Client: Which surface of the target does this nanobody cover?

Consultant: A patch of helices with neighbouring loop and strand residues, where aromatic side chains lie beside charged ones, on endoplasmic reticulum resident protein 27 from Clupeocephala.

Client: Here is the target sequence: MLLLLVVSLLVICSTAEDKEITLPRLTDISAAETFIDSAEVVIIGFFETDGQLGFNEFLAAVEEVKSLPAALCSEKEVWAKYSIVSDTISVFRKADLNQQNLEPAKAQNLDKDGVVRFFIINNVRYITEYNQVSAVGLFQSKVKVHLVLFANRGSDNYSELKEQVGSLAPRYTGKMLFVLINGKDEANAQAIEYFKLKSRDLPRVGLYDAESDKTWLMGPGEISAERVQNFCDSFLSGELQKEKETGEPELKSEL

And the starting nanobody: EVQLVESGGGVVQPGRSLRLSCAASGFTLSDAAMSWVRQAPGKGLEWIGDIWLLGSTNYNPSLKSLVTISRDDSTNTLYLQMNSLRAEDTAIYYCAKIGSFITGEFSLWGKGTLVTVSS

The two are predicted to dock like this:
Amino acid sequence: MLLLLVVSLLVICSTAEDKEITLPRLTDISAAETFIDSAEVVIIGFFETDGQLGFNEFLAAVEEVKSLPAALCSEKEVWAKYSIVSDTISVFRKADLNQQNLEPAKAQNLDKDGVVRFFIINNVRYITEYNQVSAVGLFQSKVKVHLVLFANRGSDNYSELKEQVGSLAPRYTGKMLFVLINGKDEANAQAIEYFKLKSRDLPRVGLYDAESDKTWLMGPGEISAERVQNFCDSFLSGELQKEKETGEPELKSEL
Amino acid sequence: EVQLVESGGGVVQPGRSLRLSCAASGFTLSDAAMSWVRQAPGKGLEWIGDIWLLGSTNYNPSLKSLVTISRDDSTNTLYLQMNSLRAEDTAIYYCAKIGSFITGEFSLWGKGTLVTVSS
């Protein structure tokens, strides 16, 4: 709390004298750790000075993608902590404990739109809405197992299900990525059909293992945090895979 | 043990119709997204269309009016119906299993069946 207040005060003091700069500057490791922890996805521009290659493109991209917290860092002890050796644009994401880097000096003709694409692809959250862009970031992750919530946007319980299921994601950091697939988007029809579902069958919960290309469905009925947690845990223990090998899904067991 | 075997190819006259078959063993066709692909002599691979787990189909727009993909789950067989055949339809025809809906990579291919359209 105090560190957040100190960062806010430093920004306020800076803007009072400087009419151009609006991004906070991270001046030590503690400030950087606080900033990285402050949201599910954050952006840091590691630049020695404001005139470096890619700096203007970075600022323009941050202005375009206003939903992602962004900061600047020129402090070399912070660079060392995050393995930064040259001017770098970084995305930090809590969901898979990942740091993704874009070095302007190594990029081919980097412009603002290229930096924006880098931010969008790497916007992987505890629960990430599936589309053709976010799919790139989801499937580039080292975490190959996806817990999938299928739901129709606009349905009565859509927001409640998203929040309830998404609240479990931290328990599975490094083991599963949580994905939301909107059944009202026609572009998602193939992804939904891959689980043998149609939009009218939603909401449902499933699991996809990208390594084996296999799917599982949690039994129909009320979606609760307890049921979803048991479903996730049954996969991690190997029990869910045994049911698929025998051909009898768990949903046929007694009520 | 897991395999795809195409059949029904051969020599056919222009303007005629032909149905190709793809027999799957070692897995259930309705658990997979399946595709038909062809390769004309000296050309690259050309996607014809696909069929998904609940029977939804998609087609190459240039072939859409000429082909129909279907599946018989009781015989675990995939079909390609081709109509109004032309000389340019001469090709090796393959069925393939889509291994990942995200990347579109084919994880299993059949051996192919040759269709020659000539008088």

How do they meet?

Consultant: Nothing here is measured; all structures and binding effects are a model's predictions. Numbering is sequential along each chain, with no antibody scheme. In the binder's CDR1, Asp31 forms a salt bridge with target Lys196. CDR2, from Trp52 to Ser56, gathers around target Glu193, while Phe101 and Ile102 in CDR3 rest against a largely aromatic surface. Each trial is compared with the parent, the best design so far.

Client: What does Leu54 to Trp in CDR2 do?

Consultant: It ranks far worse. Leucine lies against target Glu193, Lys196, Leu197 and Lys198, and its backbone hydrogen-bonds to Glu193. With tryptophan, the binder has no reliable placement, perhaps because the rigid double ring cannot fit there.

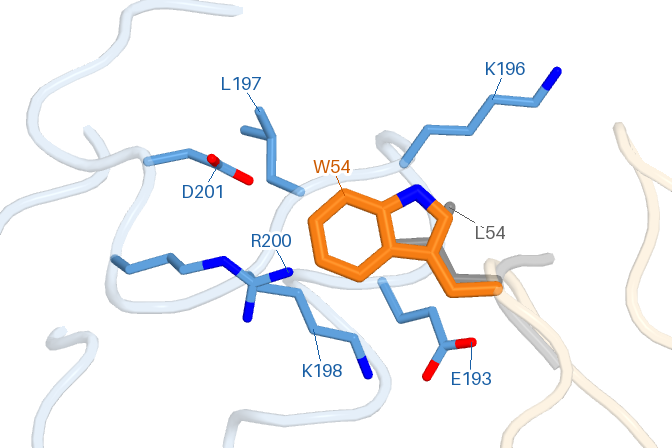
Leu54 to Trp, overlaid on the parent's pose, with the old side chain gray, the new one orange and target residues, including Glu193 and Lys198, blue. In every panel, a dashed line is a polar contact in that particular model; a bond that most other predictions lack is treated as absent in the text.

Client: And Leu54 to Tyr?

Consultant: This edit is also predicted to bind far worse. The binding position becomes uncertain, suggesting that even a single ring is a poor substitute for leucine's compact, branched shape.

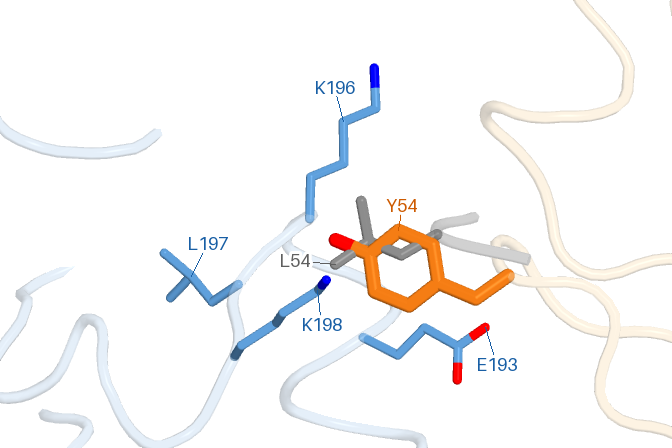
Leu54 to Tyr, with target Glu193, Lys196, Leu197 and Lys198.

Client: What about Gly99 to Asn in CDR3?

Consultant: It ranks about the same, so the parent stays. Glycine only grazes target Tyr194, Tyr208 and Asp213. Asparagine grazes Tyr194 and Asp213, and its amide gains no steady hydrogen bond to the target.

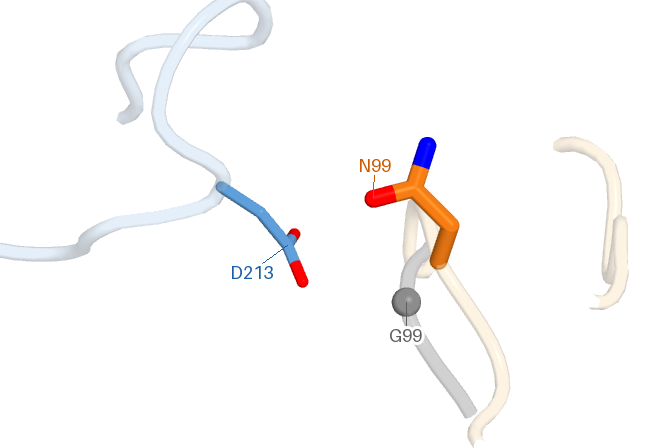
Gly99 to Asn, with target Asp213.

Client: Suppose Leu54 to Gly comes with Gly99 to Arg and Gly104 to Lys in CDR3?

Consultant: The modelled interaction gets much weaker, and no dependable pose emerges. Glycine removes the leucine side chain that lies along target Lys196 to Lys198, while long, positive side chains arrive where there is little or no contact. Their separate effects are unknown.

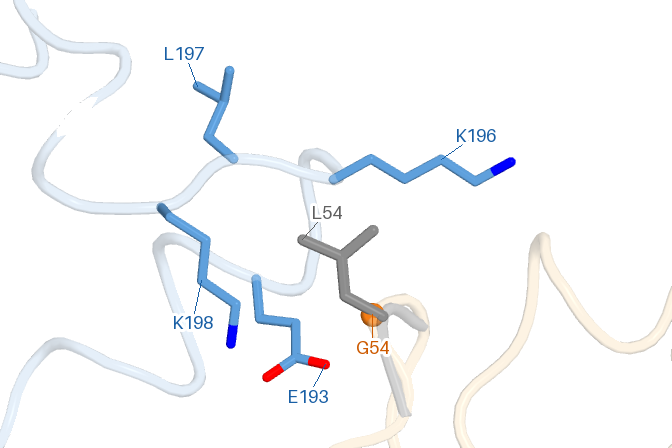
Leu54 to Gly, overlaid on the parent's pose, with target Glu193, Lys196, Leu197 and Lys198.

Client: How does Ser56 to Arg in CDR2 fare?

Consultant: It is computed to be highly unfavorable. Serine hydrogen-bonds to target Glu193 and Lys198, with a backbone bond to Glu193 too. The arginine variant cannot be placed with confidence; a long side chain probably cannot reproduce those close bonds.

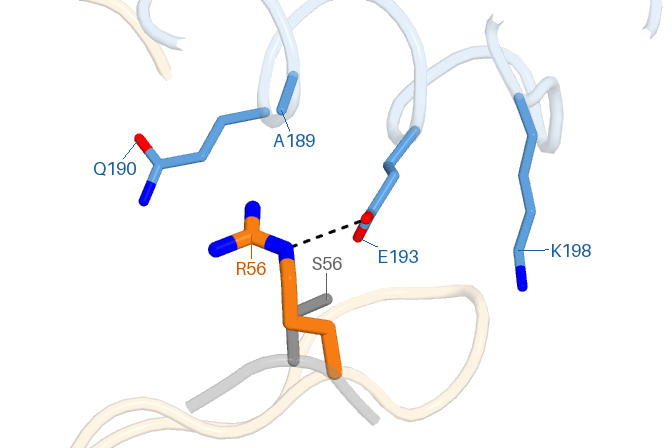
Ser56 to Arg, with target Gln190, Glu193 and Lys198.

Client: What of Gly55 to Phe in CDR2, with Lys97 to Arg and Gly99 to Trp in CDR3?

Consultant: Together they rank far worse, leaving the complex ill defined. In the parent, Gly55 bonds through its backbone to target Glu193, and the other two residues brush target Asp213. Large rings replacing glycines may crowd or distort the loops, but no single edit can be blamed.

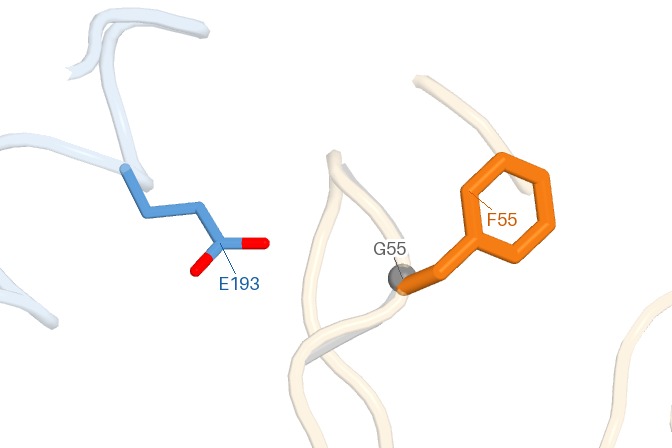
Gly55 to Phe, overlaid on the parent's pose, with target Glu193.

Client: And Phe101 to Gln in CDR3?

Consultant: That is predicted to impair binding severely. The phenyl ring nestles against target Ala191, Tyr194 and Tyr208, whereas glutamine yields no trustworthy arrangement. A polar amide seems a poor match for this hydrophobic surface.

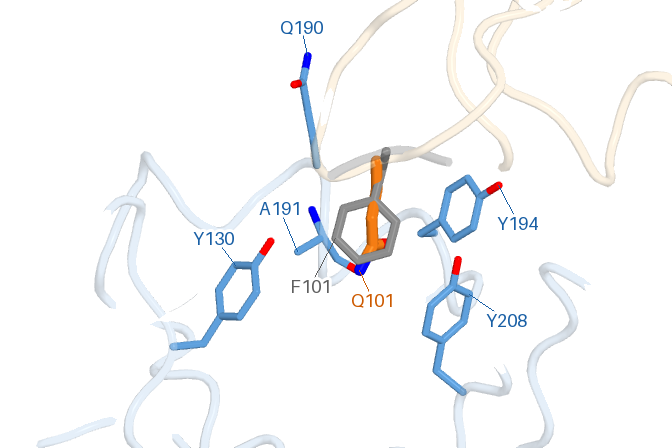
Phe101 to Gln, with target Ala191, Tyr194 and Tyr208.

Client: Next door, what does Ile102 to Tyr do?

Consultant: It is predicted to bind better, and this variant becomes the parent. Tyrosine meets the same target residues as isoleucine: Tyr130, Ala135 and Phe139. With the partners unchanged, the gain may come from a flat ring fitting its aromatic neighbours more closely.

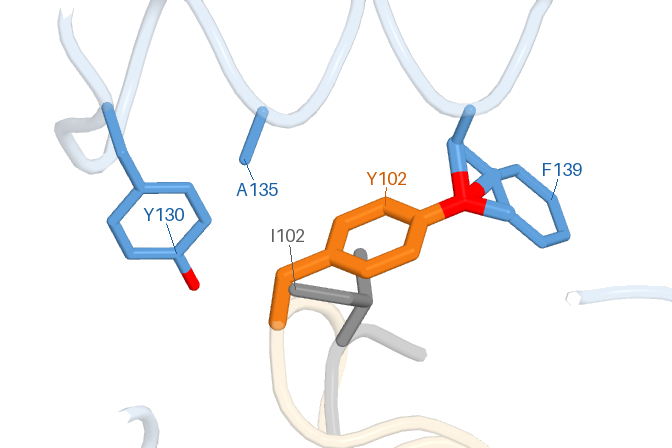
Ile102 to Tyr, with target Tyr130, Ala135 and Phe139.

Client: On that parent, how about Ser56 to Tyr?

Consultant: It ranks far worse. Serine's hydrogen bonds to target Glu193 and Lys198 give way to an uncertain pose. Tyrosine keeps a hydroxyl but holds it much farther out, so, as with arginine, size is the likely problem.

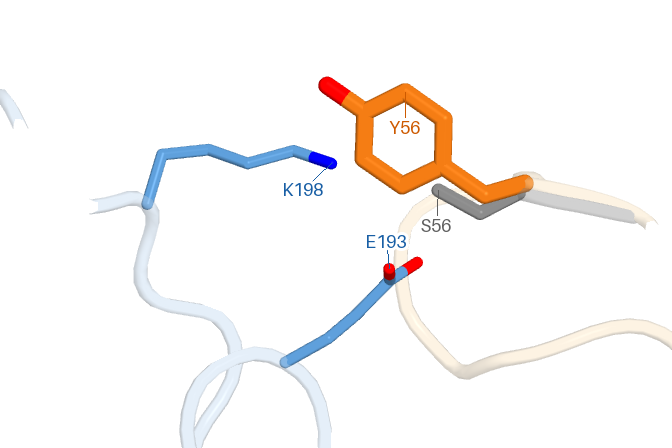
Ser56 to Tyr, overlaid on the parent's pose, with target Glu193 and Lys198.

Client: What happens with Leu53 to Lys in CDR2?

Consultant: The modelled interaction gets far weaker. Leucine leans on target Tyr194 and Lys196, while the lysine variant finds no convincing position. Losing the branched hydrophobic group may be responsible, possibly compounded by repulsion from Lys196.

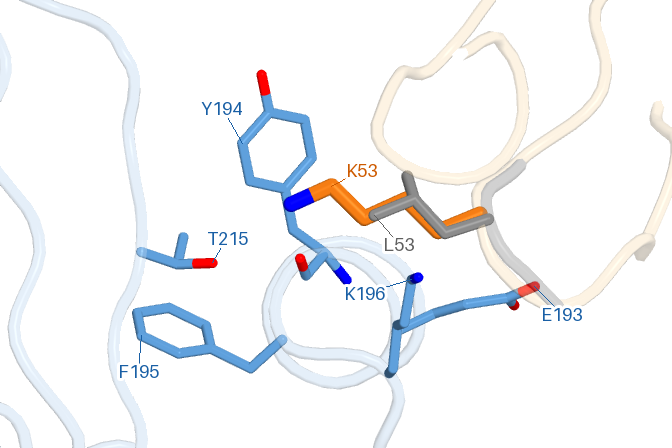
Leu53 to Lys, overlaid on the parent's pose, with target Tyr194 and Lys196.

Client: And Asp50 to Gln, also in CDR2?

Consultant: It is computed to be unfavorable. Either residue only skims target Gln190, but elsewhere binder Ser56 loses its hydrogen bond to target Lys198, and binder Phe101 loses the contact it has with target Tyr130 in the parent. Asp50 may therefore help position the loops.

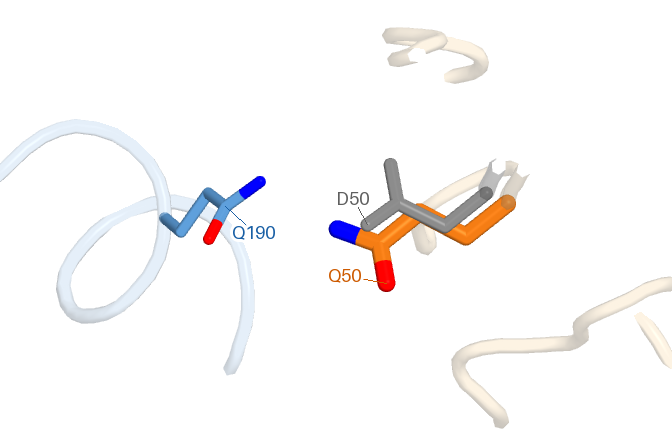
Asp50 to Gln, with target Gln190.

Client: What does Phe101 to Glu give?

Consultant: A design predicted to bind far worse, with no reliable docking. In this parent the ring touches target Tyr130, Ala191, Tyr194, Phe195 and Tyr208. Glutamate would give up that aromatic packing and bury a charge, which is usually costly.

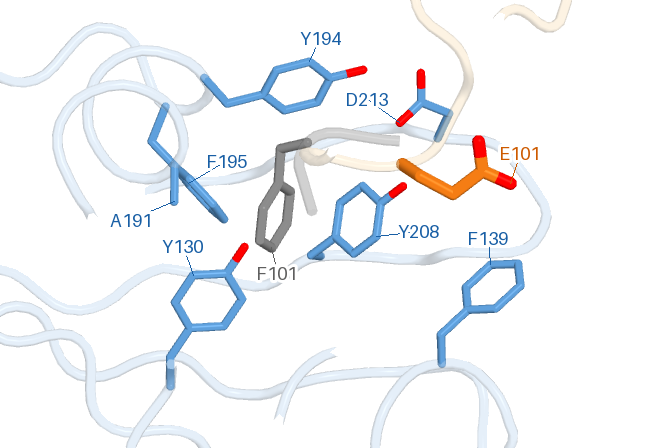
Phe101 to Glu, overlaid on the parent's pose, with target Tyr130, Tyr194, Phe195 and Tyr208.

Client: How about Asp31 to Glu, Asn58 to Glu and Tyr102 to Phe, one in each CDR?

Consultant: The combination ranks far worse, and its binding geometry is unresolved. The edits lengthen the salt-bridge partner of target Lys196, add a charge near target Gln190, and remove the hydroxyl from the ring beside target Phe139. Any of these could matter.

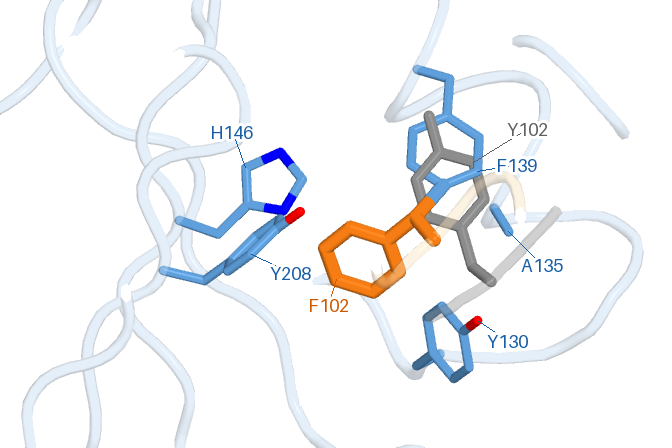
Tyr102 to Phe, with target Tyr130, Ala135 and Phe139.

Client: And Phe101 to Ile?

Consultant: It is predicted to impair binding greatly. Isoleucine is hydrophobic, yet no credible pose survives the loss of the ring. Taken with glutamine and glutamate, this suggests that the hollow by target Tyr194 and Tyr208 needs phenylalanine's size and flatness.

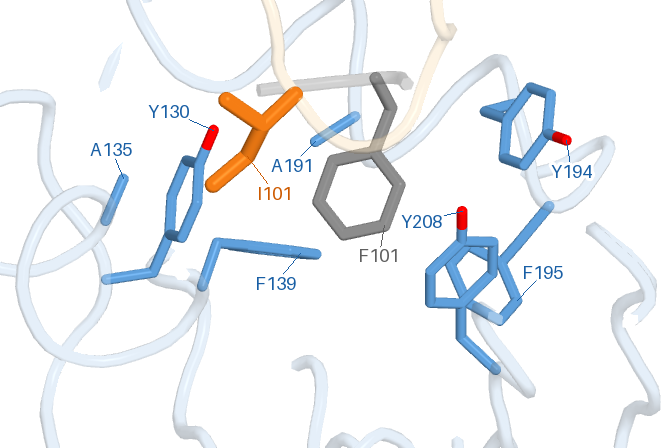
Phe101 to Ile, with target Tyr130, Tyr194, Phe195 and Tyr208.

Client: What about Leu53 to Ala?

Consultant: This is computed to be strongly unfavorable, and the binder's placement becomes doubtful. A methyl group probably cannot reach across target Tyr194 and Lys196 as leucine does. Like lysine, it points to a need for hydrophobic bulk here.

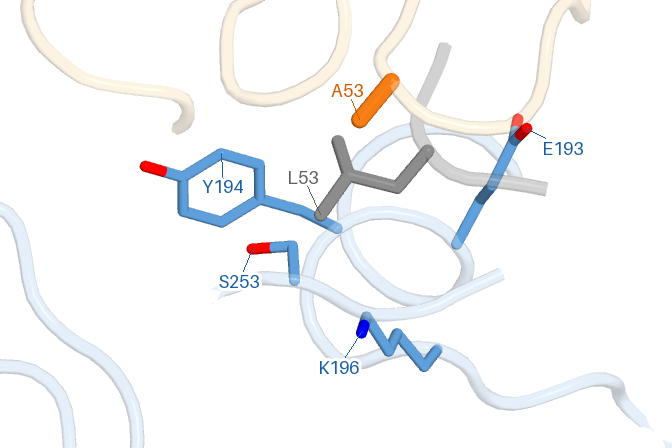
Leu53 to Ala, with target Glu193, Tyr194 and Lys196.

Client: What comes of Ile98 to Arg, Gly99 to Lys and Thr103 to Ala, all in CDR3?

Consultant: The modelled interaction gets stronger, and all three pass into the parent. The contacts do not explain it. Position 98 loses its light touch on target Tyr194 and Asp213, Lys99 only brushes those two, and position 103 stops resting on target Phe139. Binder Lys97 also loses a salt bridge to Asp213, and binder Tyr102 its contact with target Tyr130. Extra positive charge near Asp213 might help, but that is conjecture.

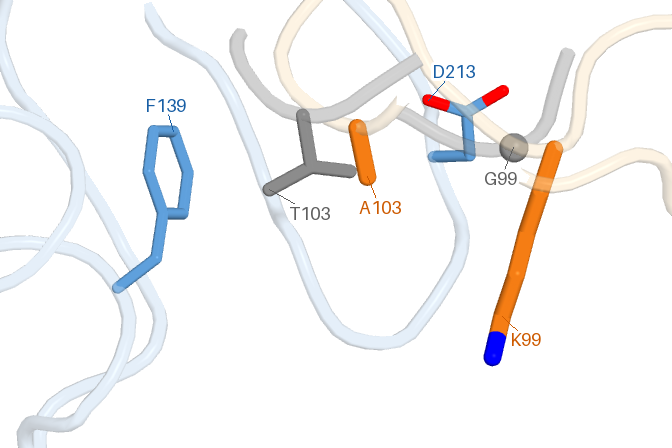
Gly99 to Lys and Thr103 to Ala, with target Phe139 and Asp213.

Client: And Ala103 to Thr, which puts the earlier residue back?

Consultant: It is predicted to improve binding and is kept. Neither residue contacts the target steadily here, but binder Ser100 gains a hydrogen bond to target Tyr208. Threonine's branched side chain may act indirectly by shaping CDR3.

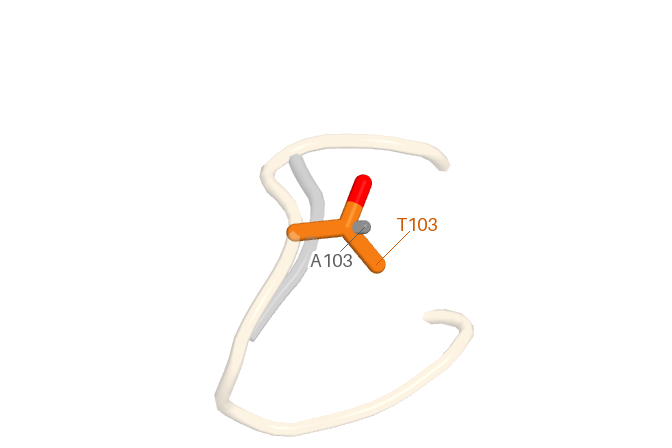
Ala103 to Thr, with no target residue close enough to be drawn.

Client: Which design ranks best overall?

Consultant: That one, which ranks far better than the start and has a confidently predicted interface. It carries Ile98 to Arg, Gly99 to Lys and Ile102 to Tyr, and its sequence is: EVQLVESGGGVVQPGRSLRLSCAASGFTLSDAAMSWVRQAPGKGLEWIGDIWLLGSTNYNPSLKSLVTISRDDSTNTLYLQMNSLRAEDTAIYYCAKRKSFYTGEFSLWGKGTLVTVSS

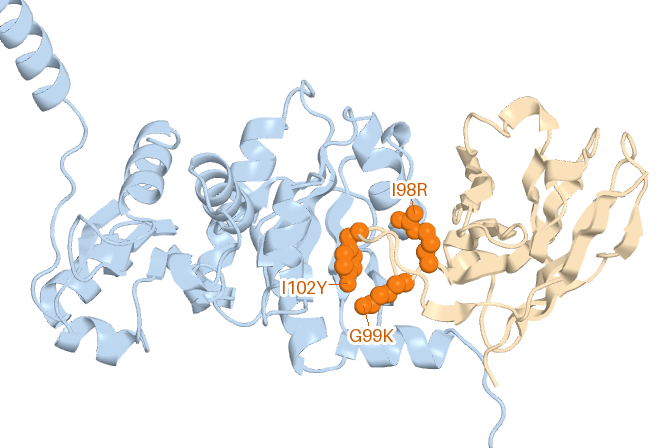
The whole final complex, with the target pale blue, the binder pale orange and side chains that differ from the start as orange spheres.

Client: So what does this target want from a binder?

Consultant: The predictions favor a closely fitted CDR2 and an aromatic CDR3. In CDR2, Trp52, Leu53 and Leu54 supply hydrophobic packing along the target's stretch from Gln190 to Lys198, while binder residues 53 to 56 make backbone hydrogen bonds to target Glu193. Small, polar Ser56 also bonds to Lys198, and Asp31 in CDR1 pairs with target Lys196. Asp50 seems worth keeping despite its slight contact.

In CDR3, they favor phenylalanine at 101, among target Tyr130, Phe139, Ala191, Tyr194 and Tyr208, and tyrosine at 102, which ends up against Phe139 and Tyr208. Binder Ser100 adds hydrogen bonds to target Tyr208 and Asp213. Threonine is preferred to alanine at 103, and Arg98 and Lys99 are favored as a pair, with their individual contributions unknown.

They argue against aromatic rings at 54, large side chains at 56, a tiny or positive residue at 53, and giving up the ring at 101, even for hydrophobic isoleucine.